Designing a nanobody against a HicB-like antitoxin protein

A phenylalanine at the end of a helix was the most distinctive residue of this site, offering a binder an aromatic ring just one turn away from a charged glutamate. The helix belonged to the target, a HicB-like antitoxin domain-containing protein from Pseudoramibacter alactolyticus, and the binder was a nanobody. Every structure and outcome described here was computed, and none was measured.

The target sequence was: MSRQYSYPAVFDIHPTFFTITFPDLPIEPIRFAAEEIAESFDHAATVLGNYISESLIFGTPLPEPTPLTDLPLTSAQKGVMITISEVL

The starting nanobody was: QVQLQESGGGLVQAGGSLRLSCAASERLSSEFTLGWFRQAPGREREFLAQISWVAGRTYYAESVKDRTTISRDNAKNTVYLEMNNLNADDTGIYFCAARKFDLSRFKPTPVYWGQGTQVTVSS

Folding the sequences together gives this model.
């Protein structure tokens, strides 16, 4: 049995780098070189996991995730749901 | 690999204050949180405070939150712990740790530990 936490992440694409942000969470943008795309997914999931575990441990409320379809994305942006699972 | 070095321990008077430093040998990625723990003789290591790159947030153990401050100097790769109104129960070895969220275990996991600095509170 597991509990899942899913939040949208926005990849903001530039010619030589990209950033990842979480629209629903007060997390600073994470910057990556363009060739780091493969490791960026686990990095973002780790950052999200830190935020969620801190909120659970210290009793801070977690906001409702925004659906991908509601994000005001530009043509240079890609929305992806990032999911982490708590094994109960 | 990253090395963490604590400093600022020693003998302090009851009612006094301590300020500890934890210097990292290099800048840690945003995946890490830096935290302070302590261990009194014969007791388990106890969480005191943490500071996160991710949200710029600080968290404290309930037992010390009213007299403890964690802070960070990014230019020096250094995290500080200040604790006021010390008493004998604060005696112990104070450790700095860098923790990274373990996706498979769903918990923060220490990756780097400092060697610790002794704090002794006298009456």
């Amino acid at each position: 049995m597991s509990r899942q936490y899913s939040y949208p992440a926005v990849f903001d694409i530039h010619p030589t780098f990209f950033t990842i942000t979480f629209p629903d969470l007060p997390i600073e943008p994470i910057r990556f070189a363009a060739e780091e795309i493969a490791e960026s997914f686990d990095h973002a999931a780790t950052v999200l996991g830190n935020y969620i575990s801190e909120s659970l441990i210290f009793g801070t409320p977690l906001p409702e995730p925004t659906p991908l379809t509601d994000l005001p994305l530009t043509s240079a942006q890609k929305g992806v749901m990032i999911t982490i699972s708590e094994v109960l | 690999q990253v090395q963490l070095q604590e400093s600022g321990g020693g003998l302090v008077q009851a009612g006094g204050s301590l300020r500890l430093s934890c210097a990292a040998s290099e800048r840690l990625s945003s995946e890490f949180t830096l935290g302070w723990f302590r261990q009194a003789p014969g007791r388990e290591r106890e969480f005191l405070a943490q500071i996160s790159w991710v949200a710029g947030r600080t968290y404290y153990a309930e037992s010390v939150k009213d007299r403890t401050t964690i802070s960070r100097d990014n230019a020096k790769n250094t995290v500080y712990l200040e604790m006021n109104n010390l008493n004998a129960d604060d005696t112990g070895i104070y450790f700095c740790a860098a923790r990274k969220f373990d996706l498979s275990r769903f918990k923060p996991t220490p990756v780097y530990w400092g060697q610790g600095t002794q704090v002794t509170v006298s009456s």

Residues are numbered sequentially along each chain, without an antibody numbering scheme. Each design was made from the template, meaning the best design up to that point, and was compared with it. All substitutions were in the nanobody.

In the starting model, all three binding loops met the helix. CDR1 lay against target His43, Thr46 and Asn50. CDR2 covered target Tyr51, Glu54 and Phe58, with the framework's Phe47 also resting on that ring, and reached a neighbouring target loop at Ile27 and Glu28. CDR3 stretched from the helix to the target strands bearing Tyr5 and Ile84.

The first design changed Phe101 to Asn in CDR3, where the ring had rested on target Gly49, Asn50, Ser53 and Ile84. Predicted affinity was far lower, and the nanobody could no longer be placed reliably on the target. A glycine leaves a shallow hollow on a helix that a flat ring can cover, and the small, polar asparagine probably could not fill it.

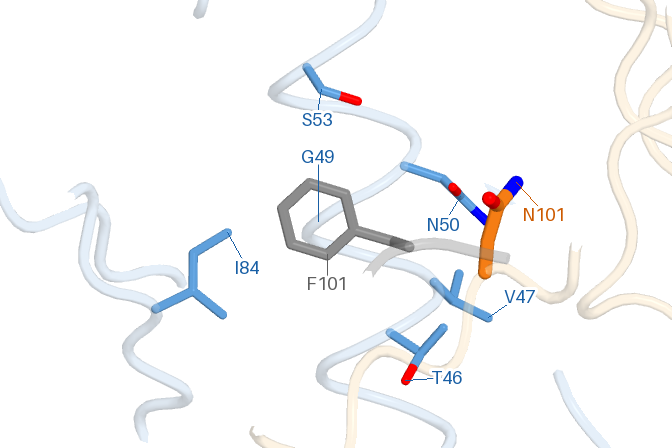
Phe101 to Asn is laid onto the template's pose, with the old side chain in gray, the new one in orange, and target residues including Gly49, Asn50, Ser53 and Ile84 in blue. In every panel, a dashed line is a polar contact in that particular model; the text counts only contacts that most of the models share.

The second design combined Ser29 to Ala with Glu31 to Tyr in CDR1. Ser29 had only grazed target His43, while Glu31 had lain against His43 and Thr46 and made a backbone hydrogen bond to Asn50. The calculation disfavored the pair. Ala29 still grazed the histidine, and Tyr31 kept the packing but lost the hydrogen bond. Elsewhere, binder Thr33 gained hydrogen bonds to target Asn50 and Glu54, binder Arg72 formed a salt bridge with target Glu28, and binder Phe101 came off target Ile84. The added polar contacts apparently did not make up for what was disturbed.

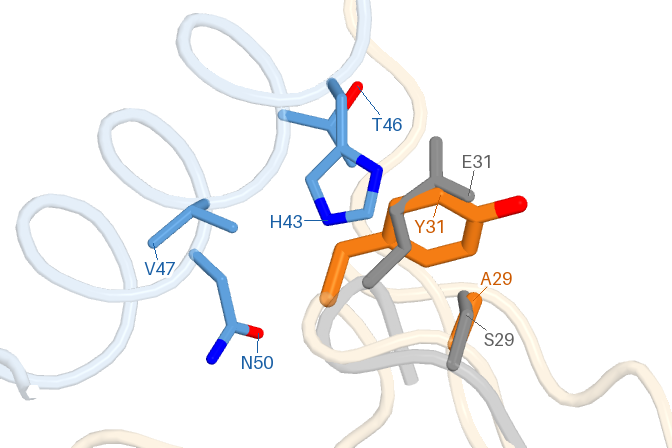
Glu31 to Tyr and Ser29 to Ala are shown with target His43, Thr46, Val47 and Asn50.

Next came Ser52 to His and Arg57 to Tyr in CDR2. Ser52 had lightly touched target Glu54, and Arg57 had leaned on target Tyr51 while hydrogen bonding to it and to Thr60. Predicted affinity was much lower, and no dependable arrangement of the complex emerged. Crowding by the histidine or loss of the arginine's hydrogen bonds could have been responsible.

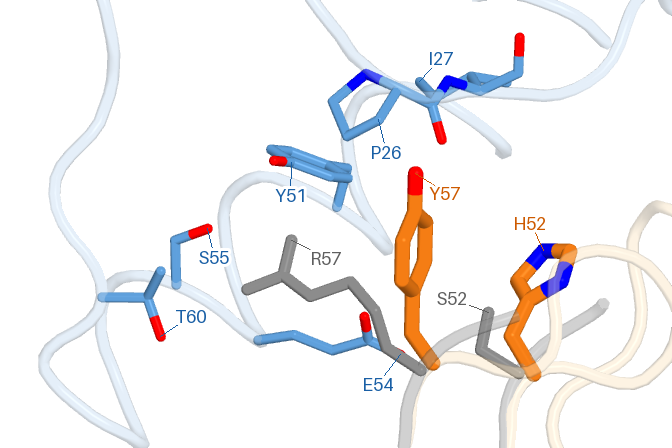
Arg57 to Tyr and Ser52 to His are overlaid on the template's pose near target Tyr51, Glu54, Ser55 and Thr60.

The fourth design paired Tyr59 to Phe with Phe101 to Asn. Tyr59, in CDR2, had packed against target Glu54 and Phe58, and Phe101 had covered the patch around target Gly49. This design was strongly disfavored by the calculation, and its position on the target was uncertain. Since Asn101 had done as much alone, little could be learned about the tyrosine's hydroxyl.

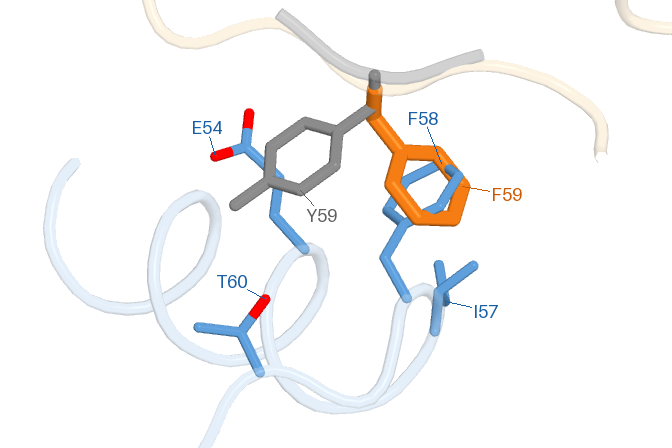
Tyr59 to Phe is laid onto the template's pose beside target Glu54, Ile57, Phe58 and Thr60.

Glu31 to Asn was tried alone, replacing the CDR1 residue that met target His43, Thr46 and Asn50. Predicted affinity fell sharply, leaving no trustworthy model of the contacts. Asparagine is shorter than glutamate and uncharged, so it may have covered the histidine and threonine less well. Loss of charge was unlikely to be the whole reason, because the neutral Tyr31 had stayed in place.

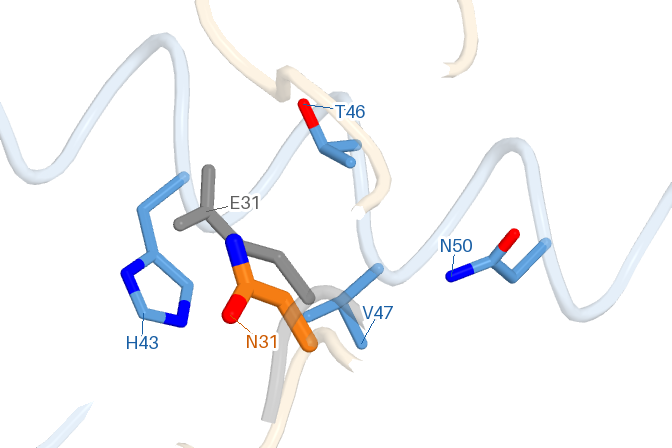
Glu31 to Asn is overlaid on the template's pose with target His43, Thr46, Val47 and Asn50.

Ser52 to Ala removed a hydroxyl from a CDR2 residue that only brushed target Glu54. The calculation strongly disfavored it and found no convincing way to seat the nanobody. So faint a contact did not explain the result, although the hydroxyl may have helped to shape the loop.

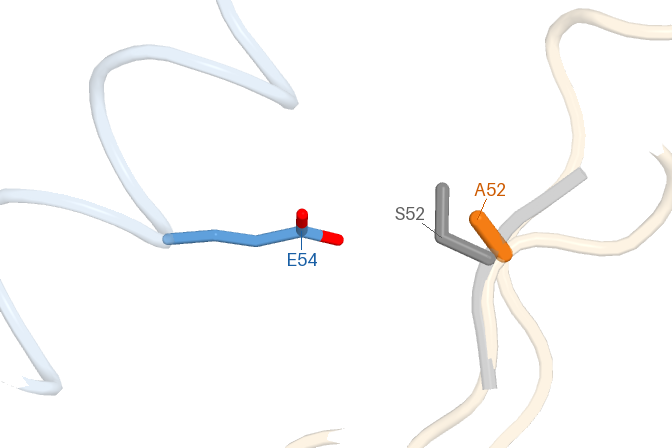
Ser52 to Ala is laid onto the template's pose next to target Glu54.

The seventh design changed Glu31 to Asp and Arg57 to Lys, preserving both charges. The glutamate had contacted target His43, Thr46 and Asn50, and the arginine target Tyr51 and Thr60. Predicted affinity was far lower, with the binding geometry unresolved. Aspartate has less reach, and lysine lacks arginine's flat, hydrogen-bonding guanidinium group, so charge alone seemed insufficient at one or both positions.

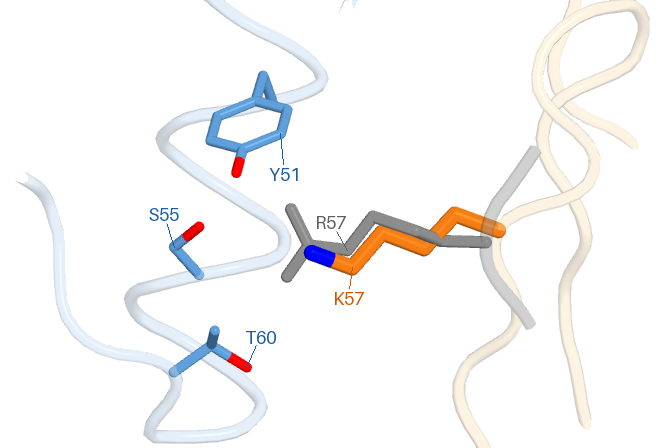
Arg57 to Lys is overlaid on the template's pose near target Tyr51, Ser55 and Thr60.

The eighth design changed Arg99 to Leu and Ser104 to Lys, at CDR3 positions that had made no persistent contact with the target. Predicted affinity was higher, and both substitutions were carried forward in a new template. Neither new side chain engaged the target steadily, so direct contacts did not explain the gain. An effect on the conformation of CDR3 was possible, but it could not be assigned to either substitution.

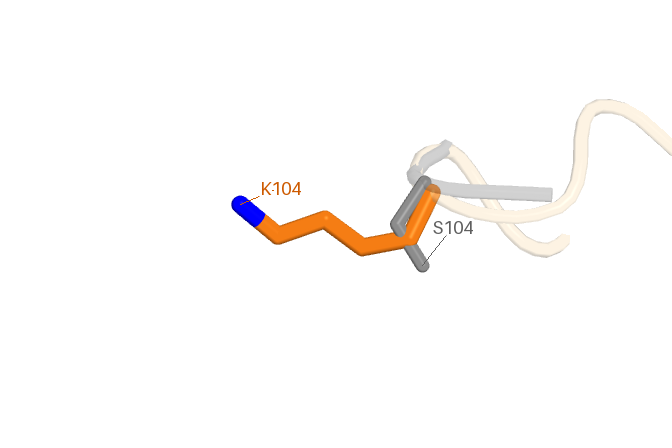
Ser104 to Lys is shown, with no target residue close enough to be drawn.

Thr33 to Ser followed in CDR1, where the threonine of the new template hydrogen bonded to target Glu54. The substitution was disfavored by the calculation. Ser33 made the same bond, which pointed to the missing methyl group. Threonine's branched side chain may have steadied the hydroxyl or packed within the nanobody.

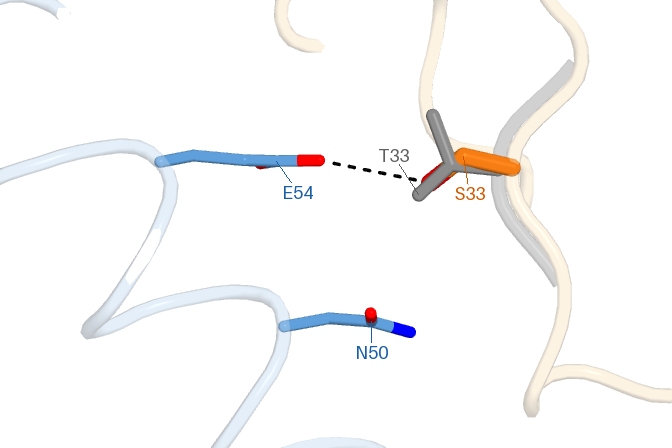
Thr33 to Ser appears beside target Asn50 and Glu54.

The tenth design joined Ser30 to Asp with Glu31 to Asp. Ser30 had hydrogen bonded to target His43, and Glu31 had met His43, Thr46 and Asn50. Predicted affinity was lower. Asp31 retained the glutamate's packing and backbone hydrogen bond, whereas Asp30 lost the bond to the histidine and only skimmed target Ile30, His43 and Val47. Trading that bond for a charge near hydrophobic side chains was a plausible cost, though the shortening at position 31 may also have contributed.

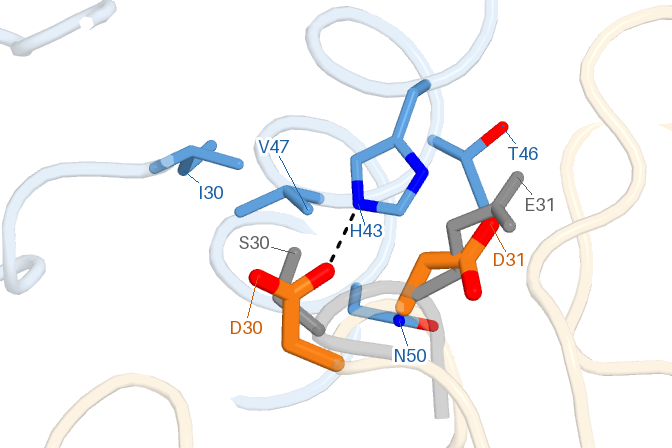
Ser30 to Asp and Glu31 to Asp are shown with target Ile30, His43, Thr46, Val47 and Asn50.

Lys100 to Gly removed a CDR3 side chain that had lain against target Thr46. The calculation disfavored this heavily and gave no reliable placement. Besides giving up the packing, glycine probably loosened the backbone immediately before binder Phe101.

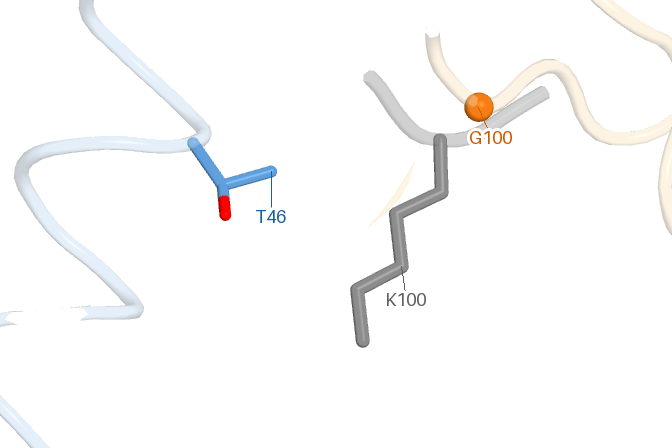
Lys100 to Gly is laid onto the template's pose beside target Thr46.

Arg57 to Lys and Tyr59 to Phe were then tried together. In this template, Arg57 packed against target Tyr51, hydrogen bonded to its backbone and formed a salt bridge with target Glu54, while Tyr59 rested on target Glu54 and Phe58. Predicted affinity came out lower. Phe59 kept the tyrosine's packing, but Lys57 made only glancing contact with target Pro26 and Tyr51. Binder Phe47 also parted from target Phe58, and binder Phe106 from target Leu56. The lost arginine interactions offered the readiest explanation, although neither substitution was tested alone.

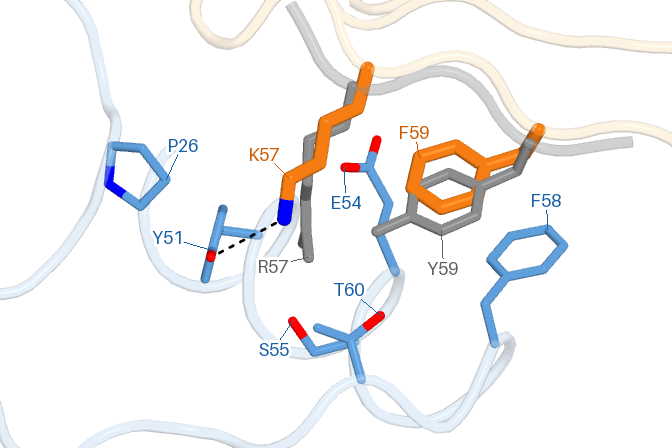
Arg57 to Lys and Tyr59 to Phe are shown among target Pro26, Tyr51, Glu54, Phe58 and Thr60.

The thirteenth design changed Phe32 to Gln, at a CDR1 position with only marginal contact to target Asn50. Predicted affinity was much lower, and the complex was poorly defined. The target contacts did not account for this; the ring may instead have supported the loops from within the nanobody.

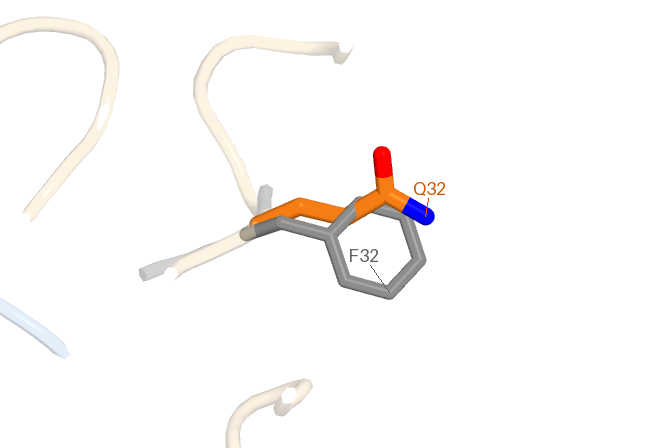
Phe32 to Gln is shown, with no target residue near enough to appear.

Asp102 to Ser altered a CDR3 residue that had no lasting contact with the target. The calculation favored it, and it joined Leu99 and Lys104 in the template. Ser102 made no steady contact either, but the interface shifted. Binder Tyr59 gained a hydrogen bond to target Thr60, and binder Phe106 settled onto target Ile52 and Ser53 while leaving Ser85. Binder Leu103 and Pro108 lost their packing on target Ala45 and Ser53, respectively. Removing the carboxylate may have let CDR3 sit better against the helix, or eased repulsion from an acidic target.

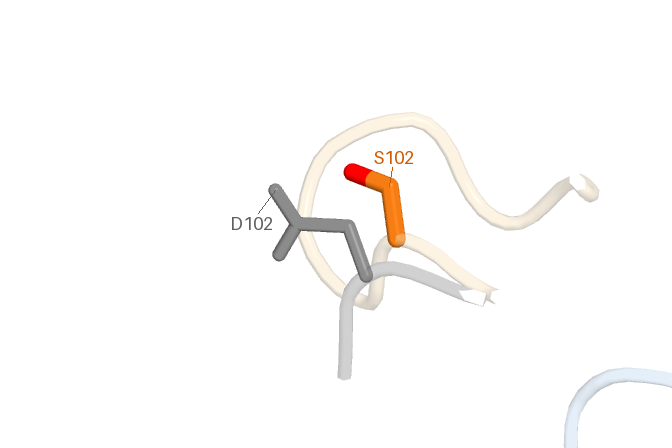
Asp102 to Ser is shown, with no target residue within drawing range.

The fifteenth design combined Ala55 to Ile with Leu103 to Ala. Ala55, in CDR2, had sat against target Tyr51, and Leu103 by now only brushed target Ile84 and Ser85. Predicted affinity was far lower, and no credible bound position was found. Isoleucine may have been too bulky beside the tyrosine, or the leucine may have helped to organize CDR3.

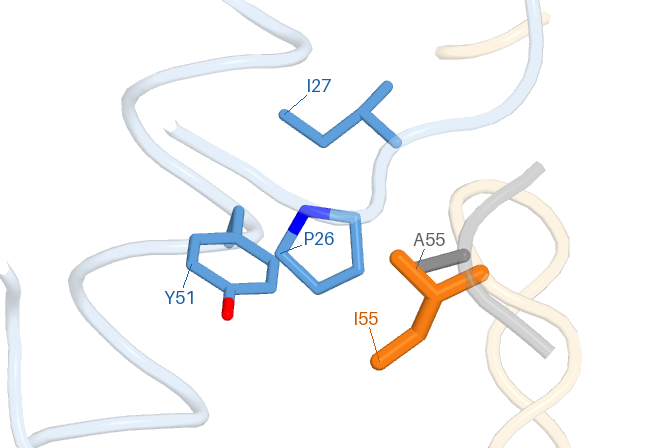
Ala55 to Ile appears with target Pro26, Ile27 and Tyr51.

Arg57 to Glu came next, together with Leu103 to Trp. The arginine had engaged target Tyr51 and Glu54 as before and also hydrogen bonded to Ser55, while the leucine lay at the edge of target Ile84 and Ser85. The pair was strongly disfavored by the calculation, and its contacts could not be read with confidence. Reversing the charge would be expected to turn the salt bridge with target Glu54 into repulsion, though the large tryptophan could have added its own cost.

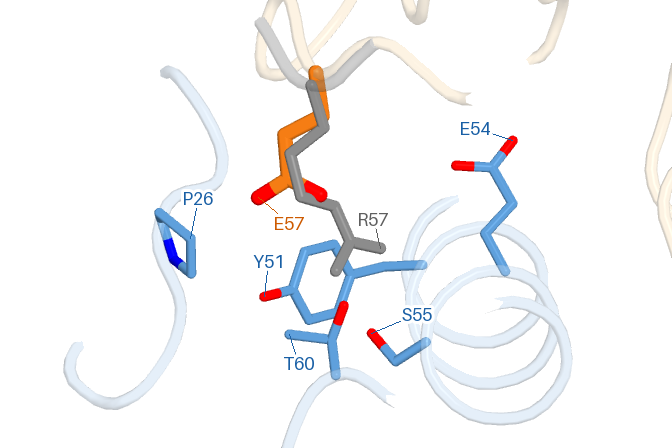
Arg57 to Glu is shown near target Tyr51, Glu54, Ser55 and Thr60.

The seventeenth design changed Tyr59 to Gln and Phe101 to Met. Tyr59 had contacted target Glu54, Phe58 and Thr60. Phe101 had covered target Thr46, Gly49, Asn50, Ser53 and Ile84, with a backbone hydrogen bond to Asn50. Predicted affinity dropped steeply, and the nanobody's placement became uncertain. Glutamine can still hydrogen bond and methionine is still hydrophobic, which suggested that a rigid, flat ring mattered at one or both positions.

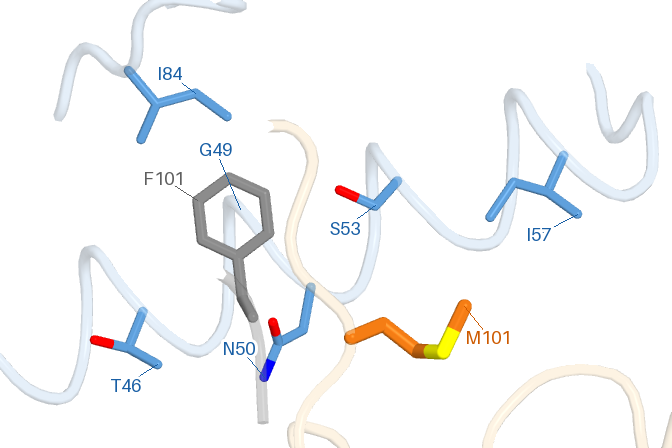
Phe101 to Met is shown with target Thr46, Gly49, Asn50, Ser53 and Ile84.

Thr33 to Ala was paired with Val54 to Ala. Thr33 had hydrogen bonded to target Glu54, while the binder's Val54 had packed against target Ile27 and bonded backbone to backbone with target Glu28. The calculation disfavored the design by a wide margin and yielded no dependable complex. Alanine can still make backbone bonds, so the likelier losses were the threonine's side chain, the valine's hydrophobic contact, or both.

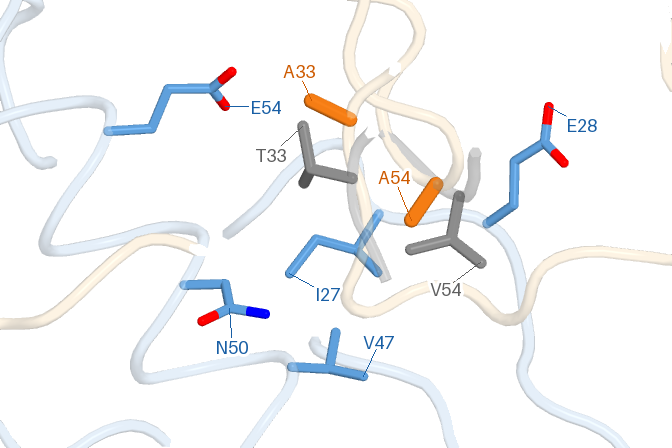
Thr33 to Ala and Val54 to Ala appear with target Ile27, Glu28, Val47, Asn50 and Glu54.

Phe106 to Leu replaced the CDR3 ring that lay among target Tyr5, Ile52, Ser53, Ile84 and Glu86. Predicted affinity was far lower, with no well-defined binding mode. Leucine is also hydrophobic, but it probably lacked the reach and flat face needed to span the helix and the adjoining strands.

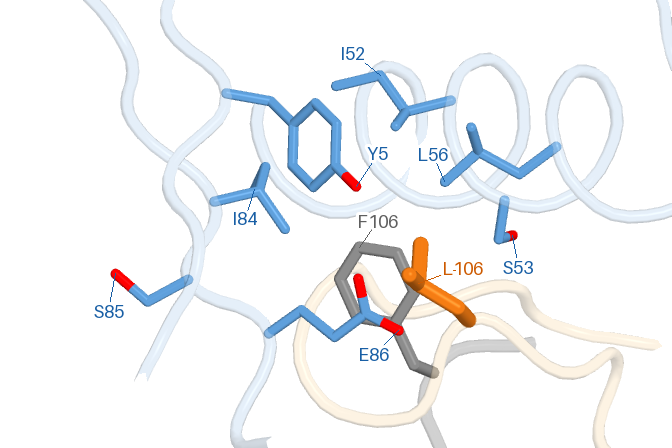
Phe106 to Leu is laid onto the template's pose among target Tyr5, Ile52, Ser53, Ile84 and Glu86.

The best design overall was the fourteenth, which carried Arg99 to Leu, Asp102 to Ser and Ser104 to Lys. Its predicted affinity was far higher than that of the starting nanobody, and its interface was modelled with confidence.

Its sequence was: QVQLQESGGGLVQAGGSLRLSCAASERLSSEFTLGWFRQAPGREREFLAQISWVAGRTYYAESVKDRTTISRDNAKNTVYLEMNNLNADDTGIYFCAALKFSLKRFKPTPVYWGQGTQVTVSS

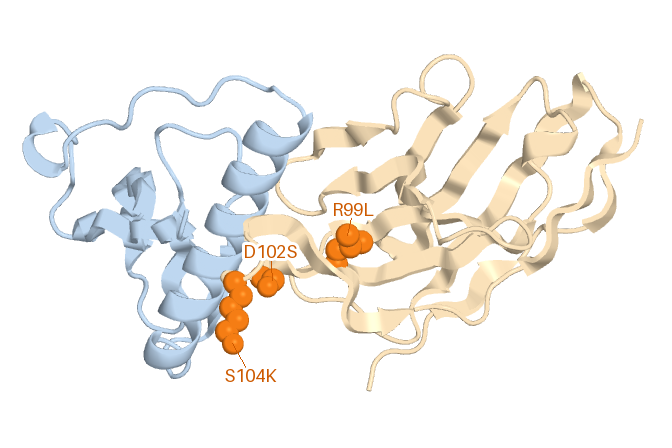
The whole final complex is shown with the target in pale blue, the binder in pale orange and the side chains that differ from the start as orange spheres.

Against this target, the predictions favored aromatic rings at binder positions 101 and 106, the first over the helix at target Gly49 and the second between the helix and target Tyr5 and Ile84. Around target Tyr51, Glu54 and Phe58, the favored arrangement combined hydrogen bonds from binder Thr33 and Gln50, a salt bridge from Arg57, and packing by Phe47, Tyr59, Pro108 and the small Ala55. Binder Ser30, Glu31 and Lys100 covered the helix near target His43 and Thr46, while binder Val54 held the target loop at Ile27 and Glu28. Among these binder residues, single substitutions supported keeping Glu31, Thr33, Lys100, Phe101 and Phe106; the case for the others rested on paired substitutions or modelled contacts alone.

The predictions disfavored replacing the CDR3 phenylalanines with non-aromatic side chains, shortening the contact residues, and every design that gave up Arg57. They also disfavored the changes to binder Phe32 and Ser52, although these residues hardly met the target. What they favored was keeping the contacting side chains and adjusting the CDR3 positions between them, with leucine at 99 and lysine at 104 taken together, and a small, neutral serine at 102.